The starting design is a 74-residue minibinder that lays two helices along a largely helical surface of a DUF2130 domain-containing protein from Nitrosomonas sp. Nm33.

Target, possibly one domain of the protein: MLLNRLRKVISGGDVLHYVFSRSGQQSGVILWESKRTKNWSDAWLVKLREDQRNAKAEVSILVSQALPKGIETFDVVEGVWVAHPRVALPVATILRHALLQVSLARQVSEGQQTKTEMVYQYLTGPRFRQRIEAIIEAFATMQEDLDKERKVIMTQWAKREEQIERVMGATVGMYGDLQGIAGKSLQEIAGLEFEAIEIKELDL

Starting design: NKKLKQLMQEFKEVAQELLKVMRKLMAESKAAKADPKNNKKHNKIFRKLLKEGIAVFWEMMDVHFKVLAQVIAS

Predicted starting complex, target first:
Amino acid sequence: MLLNRLRKVISGGDVLHYVFSRSGQQSGVILWESKRTKNWSDAWLVKLREDQRNAKAEVSILVSQALPKGIETFDVVEGVWVAHPRVALPVATILRHALLQVSLARQVSEGQQTKTEMVYQYLTGPRFRQRIEAIIEAFATMQEDLDKERKVIMTQWAKREEQIERVMGATVGMYGDLQGIAGKSLQEIAGLEFEAIEIKELDL
Amino acid sequence: NKKLKQLMQEFKEVAQELLKVMRKLMAESKAAKADPKNNKKHNKIFRKLLKEGIAVFWEMMDVHFKVLAQVIAS
Repeated sequence: MLLNRLRKVISGGDVLHYVFSRSGQQSGVILWESKRTKNWSDAWLVKLREDQRNAKAEVSILVSQALPKGIETFDVVEGVWVAHPRVALPVATILRHALLQVSLARQVSEGQQTKTEMVYQYLTGPRFRQRIEAIIEAFATMQEDLDKERKVIMTQWAKREEQIERVMGATVGMYGDLQGIAGKSLQEIAGLEFEAIEIKELDL
Repeated sequence: NKKLKQLMQEFKEVAQELLKVMRKLMAESKAAKADPKNNKKHNKIFRKLLKEGIAVFWEMMDVHFKVLAQVIAS
């Protein structure tokens, strides 16, 4: 699940998570803020961005049930990751993985600004977010439905089947997006296998 | 770049593993719908498979970010 343990430090009501590589070297800092109030406030972003600068954190995440209009689970708003509590842990885990790997690659590849910008644009882009959201939300929904012990058997299974299809579609899409970034050499193999899987599922 | 190609192959393999678990979840759903009197037993099986799927997803994301790091490094 998580590759390394996070070190947590509380600062001014915020939580700082220090990200370490497997060798023990610090790869970065994630600033966490949690809000429990009913109404979203844009002022939270202003304060968190200031706290991020003061803590020299590479990434900040704001966890709140109250979200800006048009956001159901998570998004990036003015450079701050904003997430609903039901998806906060998986979103933070993704951010930690991205910070670790991209920071290490940047240090080794000084002068690769074009490739770094391309990867950054993908990771902050809507397609990556949509793929991750589909998978994380589907898993969370299926876990919640199982925990509630619902009695309507056919409706319950139909809802789970819909979420399974969302995960499969997002997985195939993520592979295609990644293949486009990395080059075309593996696209033909992946497309044949993913297409066969999709056809089989549709023939049910 | 050979390293990038190797990582893309690793990503493909873990993505295929996730799809395999999703197919098992779908098959269990269909079995459960055909056997409603044992719904609680089917929920237990589904929950176990779901945990497996979530674990494979995190493995897939680890490889995903390694691919992106290699793109930058190459």

The binder's first helix follows the target from A182 to W157, and its second runs back past L146, F139 and Y122. The interface is mostly nonpolar, with salt bridges from binder K33 and R47 to target E161 and D147. All structures and binding effects described here come from computation rather than experiment.

## Trial 1: position 57

Changing F to I at position 57, in the second helix, lowers predicted affinity. The original ring rests against target I132, I135, I136 and F139. Shorter, branched isoleucine may fill this hydrophobic patch less well, but the mutant's placement is too uncertain to tell.

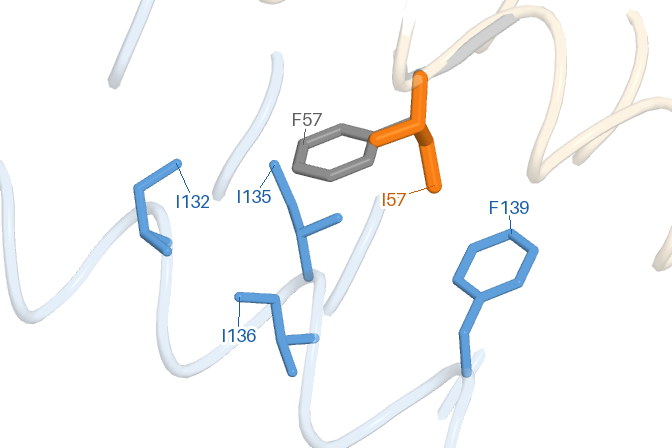
F to I at position 57 near target I132, I135, I136 and F139, with the old side chain gray, the new one orange and target residues blue. Each close-up shows one of several predicted models, with close polar atoms joined by dashes; a bond that most other predictions lack is treated as absent in the text.

## Trial 2: positions 22, 62 and 71

Predicted affinity falls sharply with M to Y at position 22, D to F at position 62 and V to E at position 71. Beforehand, binder M22 meets target F139, I164, V167 and M168, D62 grazes H97, and V71 touches I181 and A182. A hydroxyl or charge could be costly on these nonpolar patches, though no reliable structure emerges.

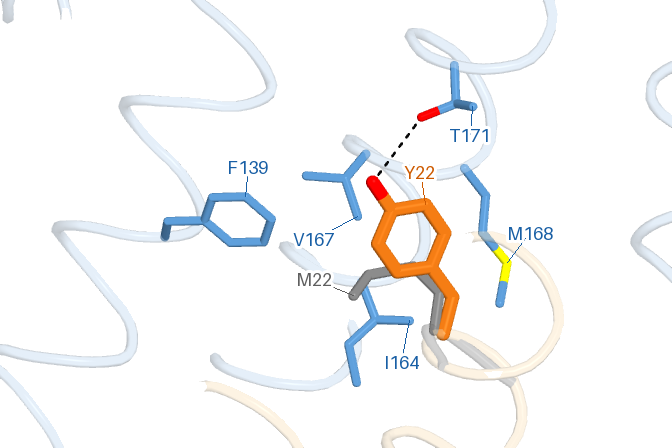
M to Y at position 22, with target F139, I164, V167, M168 and T171.

## Trial 3: positions 25, 33 and 73

Together, L to M at position 25, K to R at position 33 and A to L at position 73 are predicted to be beneficial. Binder M25 adds target M142 to the existing contact with I164. R33 preserves lysine's salt bridge to target E161 and its packing against M154 and W157. Position 73 trades a backbone hydrogen bond to target S109 for contact with A105 and V108. Extra nonpolar contact may explain the gain, but no single mutation can be credited. All three are carried forward.

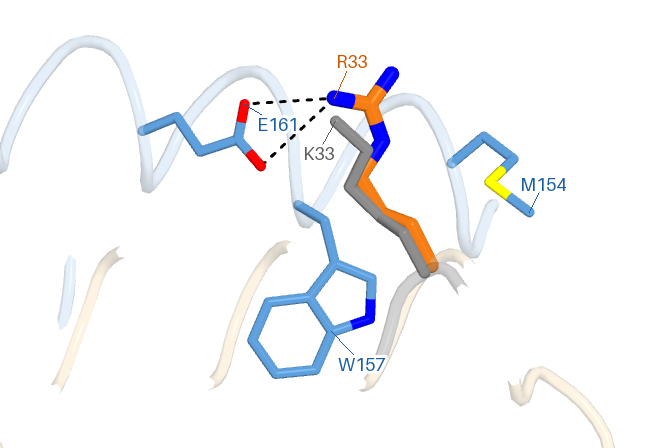
K to R at position 33, with target M154, W157 and E161.

## Trial 4: position 18

With L to F at position 18, in the first helix, predicted affinity increases. Leucine touches only target T171, whereas phenylalanine also reaches F139 and V167. The ring probably fills spare hydrophobic space, outweighing lost contacts such as binder M22 with target I164. F18 joins the best design so far.

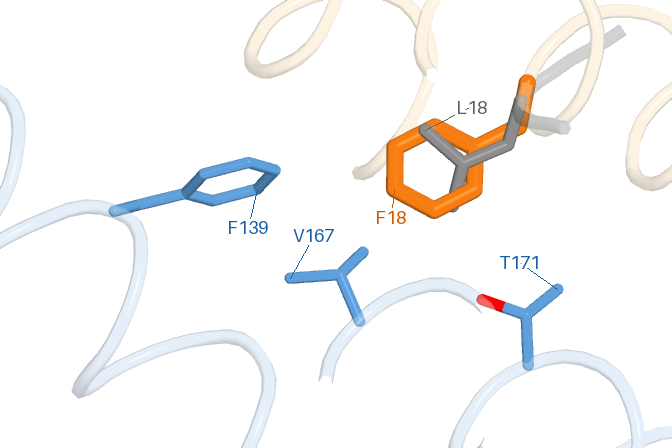
L to F at position 18, with target F139, V167 and T171.

## Trial 5: positions 30, 46 and 65

The combination of K to R at position 30, F to Y at position 46 and F to L at position 65 is predicted to be strongly deleterious. Position 30 still only brushes target E161, and Y46 retains phenylalanine's partners, including W157 and R160. Binder L65 keeps target H97 and A98 but loses I94, Q101, L123 and F128. That lost packing is a plausible cause, although it is not tested alone.

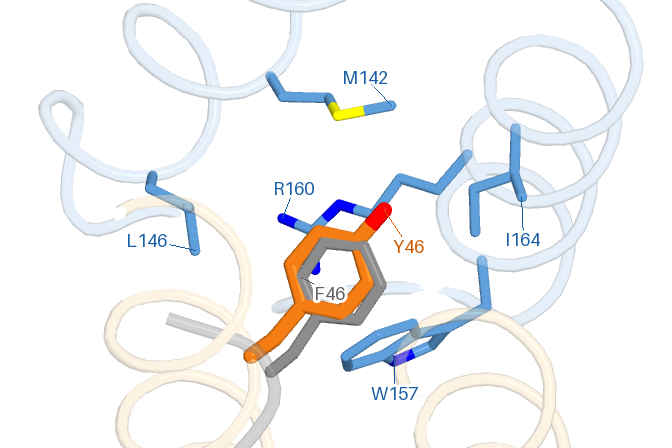
F to Y at position 46, with target M142, L146, W157, R160 and I164.

## Trial 6: position 68

Predicted affinity is much lower after L to F at position 68, late in the second helix. Leucine nestles among target V119, Y122, L123, L178 and I181. Phenylalanine loses L178, and nearby binder H64 loses its hydrogen bond to target Y122. The rigid ring seems to fit this pocket poorly and disturb its neighbors.

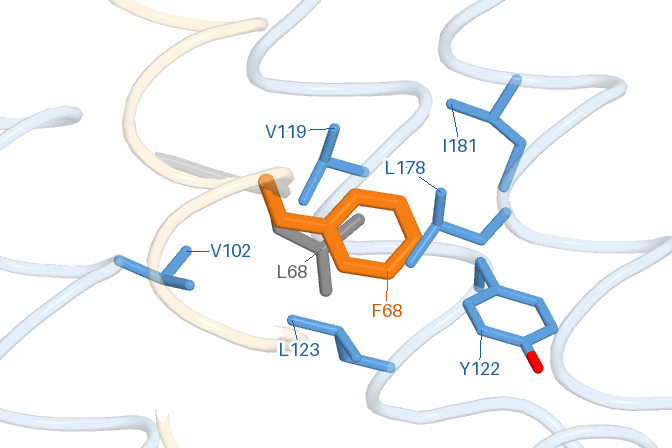
L to F at position 68, with target V102, V119, Y122, L123, L178 and I181.

## Trial 7: position 18

Changing F to W at position 18 greatly decreases predicted affinity. Tryptophan keeps target F139, V167 and T171, adds I135 and donates a hydrogen bond to T171. These contacts do not explain the decline; the larger ring may exceed the available space.

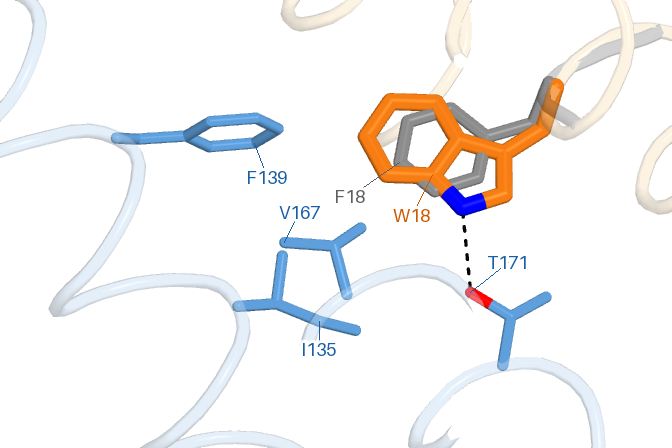
F to W at position 18, with target I135, F139, V167 and T171.

## Trial 8: positions 22, 46 and 68

A large drop in predicted affinity follows M to F at position 22, F to Y at position 46 and L to V at position 68. Binder F22 regains target I164, while Y46 loses M142. Binder V68 retains only target V119 and Y122, giving up L123, L178 and I181. Valine may underfill the pocket that phenylalanine fits poorly, though the other mutations could contribute.

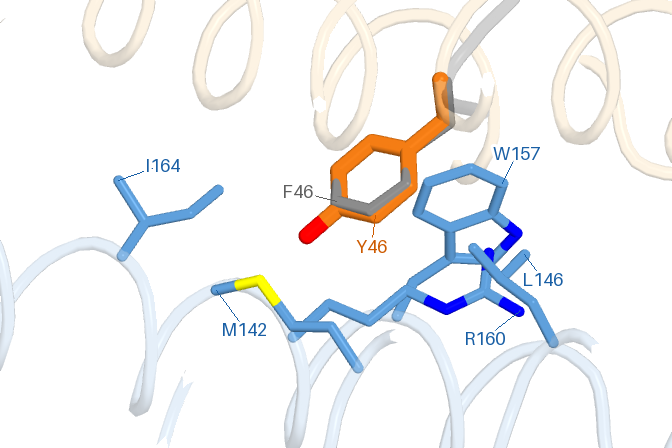
F to Y at position 46, with target M142, L146, W157, R160 and I164.

## Trial 9: position 62

On its own, D to Y at position 62, in the second helix, is predicted to be highly deleterious. Aspartate sits at the interface's edge, skimming target H97 and Q101, and tyrosine skims only Q101. The ring finds no substantial packing, but such marginal contacts leave the size of the loss unexplained.

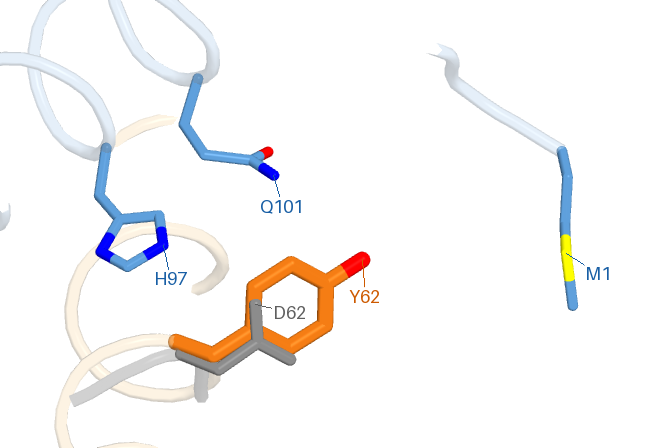
D to Y at position 62, with target M1, H97 and Q101.

## Trial 10: positions 4, 68 and 71

With L to Y at position 4, L to F at position 68 and V to R at position 71, predicted affinity is far lower. Before the change, binder L4 touches target A182 and L186, and V71 touches V119, I181 and S185. The mutant cannot be placed reliably. F68, already unfavorable alone, may suffice to explain the result.

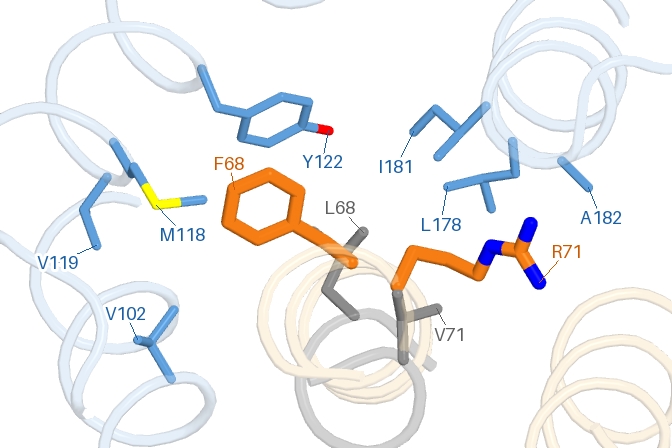
L to F at position 68 and V to R at position 71, with target V102, M118, V119, Y122, L178, I181 and A182.

## Trial 11: position 18

Predicted affinity decreases with F to Q at position 18. Glutamine still meets target V167 and T171 but loses F139, and it brings a polar amide into mostly nonpolar surroundings. Alongside leucine and tryptophan, this suggests a site that favors a hydrophobic group about the size of phenylalanine.

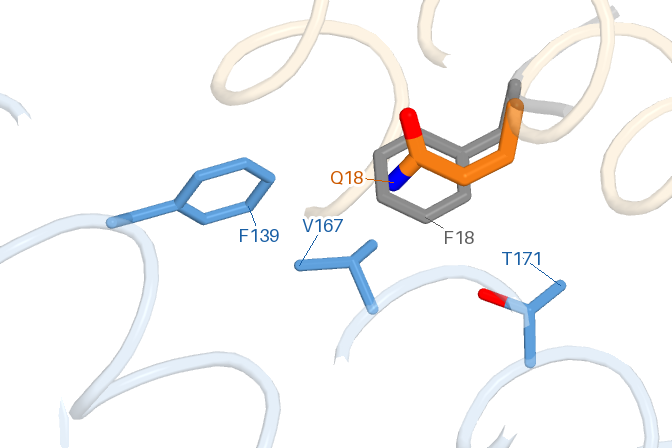
F to Q at position 18, with target F139, V167 and T171.

## Trial 12: positions 30, 50 and 74

Combining K to R at position 30, L to Q at position 50 and S to N at position 74 lowers predicted affinity steeply. Originally, binder K30 is peripheral, L50 lies against target F139, M142 and Q143, and the backbone of terminal S74 hydrogen-bonds to K115. Losing hydrophobic character at position 50 could matter, but the mutant has no dependable structure to confirm it.

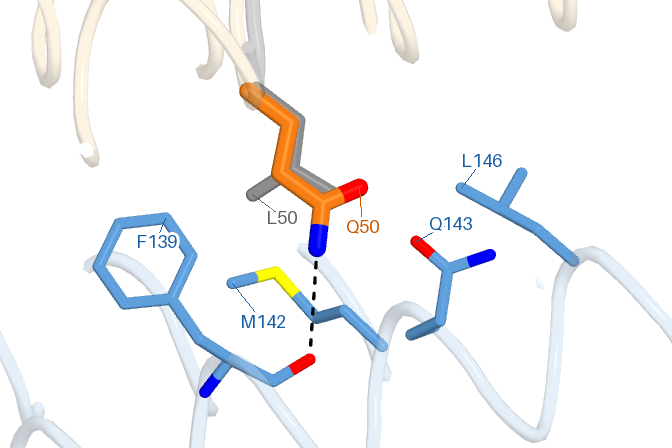
L to Q at position 50, with target F139, M142, Q143 and L146.

## Trial 13: positions 11, 19 and 46

Predicted affinity is much lower with F to V at position 11, L to M at position 19 and F to M at position 46. Binder V11 loses target M174, M19 loses L202 and L204, and M46 loses M142, R160 and I164. Packing thins along both helices, which may explain the decline without singling out one mutation.

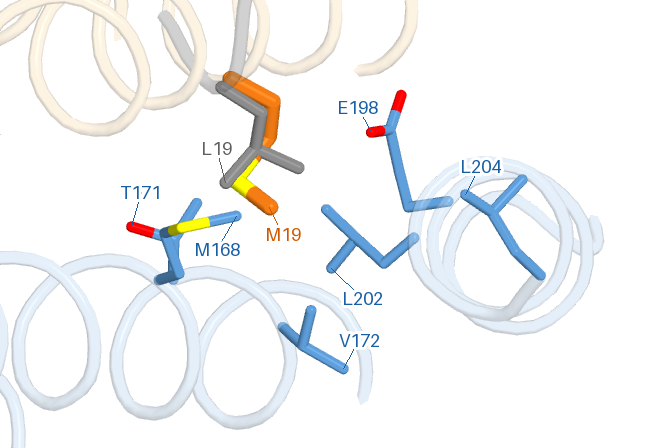
L to M at position 19, with target M168, T171, V172, E198, L202 and L204.

## Trial 14: position 46

Changing F to E at position 46, early in the second helix, raises predicted affinity. Glutamate keeps target L146, gives up M142, W157 and I164, and replaces packing against R160 with a salt bridge. Hydrogen bonds from binder S29 and N39 to target W157 also disappear, as does the contact of binder M25 with I164. Charge pairing, which neither tyrosine nor methionine offers, apparently outweighs these losses. E46 is carried forward.

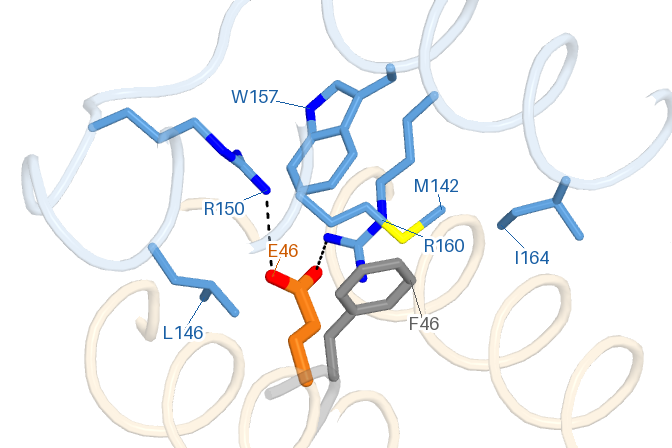
F to E at position 46, with target M142, L146, R150, W157, R160 and I164.

## Trial 15: position 45

The mutation I to T at position 45, in the second helix, is predicted to be neutral. Neither side chain makes lasting contact with the target, which probably explains the tolerance. Binder K66 gains a contact with target Q101, to no evident benefit, and I45 stays.

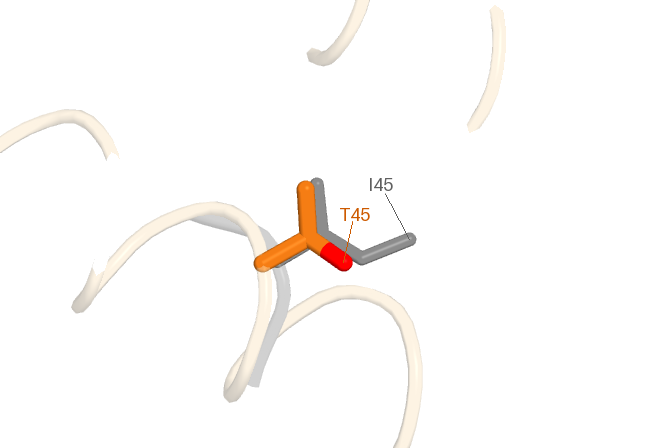
I to T at position 45, with no target residue close enough to draw.

## Trial 16: positions 4, 50 and 65

Together, L to I at position 4, L to G at position 50 and F to M at position 65 greatly reduce predicted affinity. Binder I4 adds target L186, but M65 loses I94. G50 abandons target M142, Q143 and L146 and scarcely reaches F139, which binder F57 also loses. Glycine removes packing and tends to destabilize helices, making it a likely but unproven contributor.

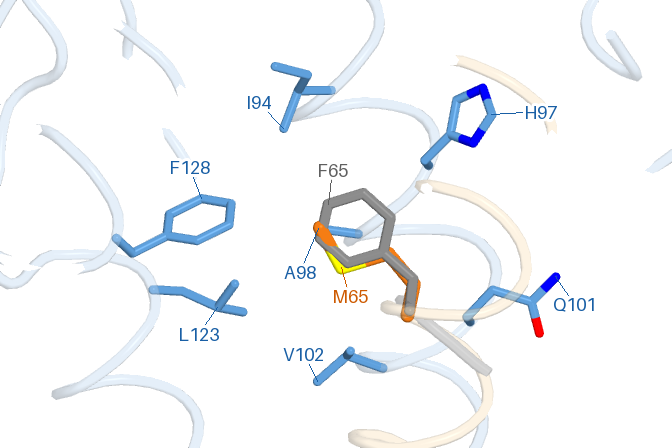
F to M at position 65, with target I94, H97, A98, Q101, V102, L123 and F128.

## The final design

The best design overall comes from trial 14 and carries F18, M25, R33, E46 and L73. Its predicted affinity is much higher than the starting design's, and its interface is modelled with confidence.

Final sequence: NKKLKQLMQEFKEVAQEFLKVMRKMMAESKAARADPKNNKKHNKIERKLLKEGIAVFWEMMDVHFKVLAQVILS

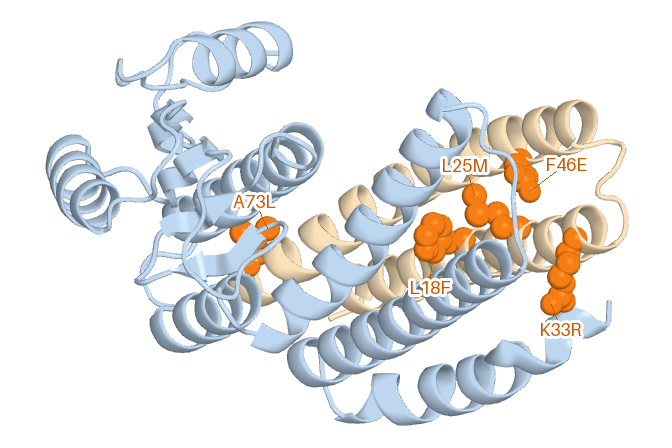
The final complex, with the target pale blue, the binder pale orange and side chains that differ from the start as orange spheres.

The predictions favor a closely fitted hydrophobic core. The clearest preferences are binder F18 against target F139, V167 and T171, F57 against I132, I135 and F139, and L68 in the pocket beside Y122. Nonpolar F11, M22, L50, F65 and V71 also appear worth keeping, although they change only alongside other mutations. Toward one end, the predictions favor complementary charges: binder E46 pairs with target R160, while R33 and R47 maintain salt bridges to E161 and D147.

The same predictions argue against tryptophan or glutamine at position 18, isoleucine at 57, phenylalanine at 68 and tyrosine at 62, and more tentatively against shrinking core side chains or making them polar. Suitable shape and charge appear to matter more to this target than additional contacts.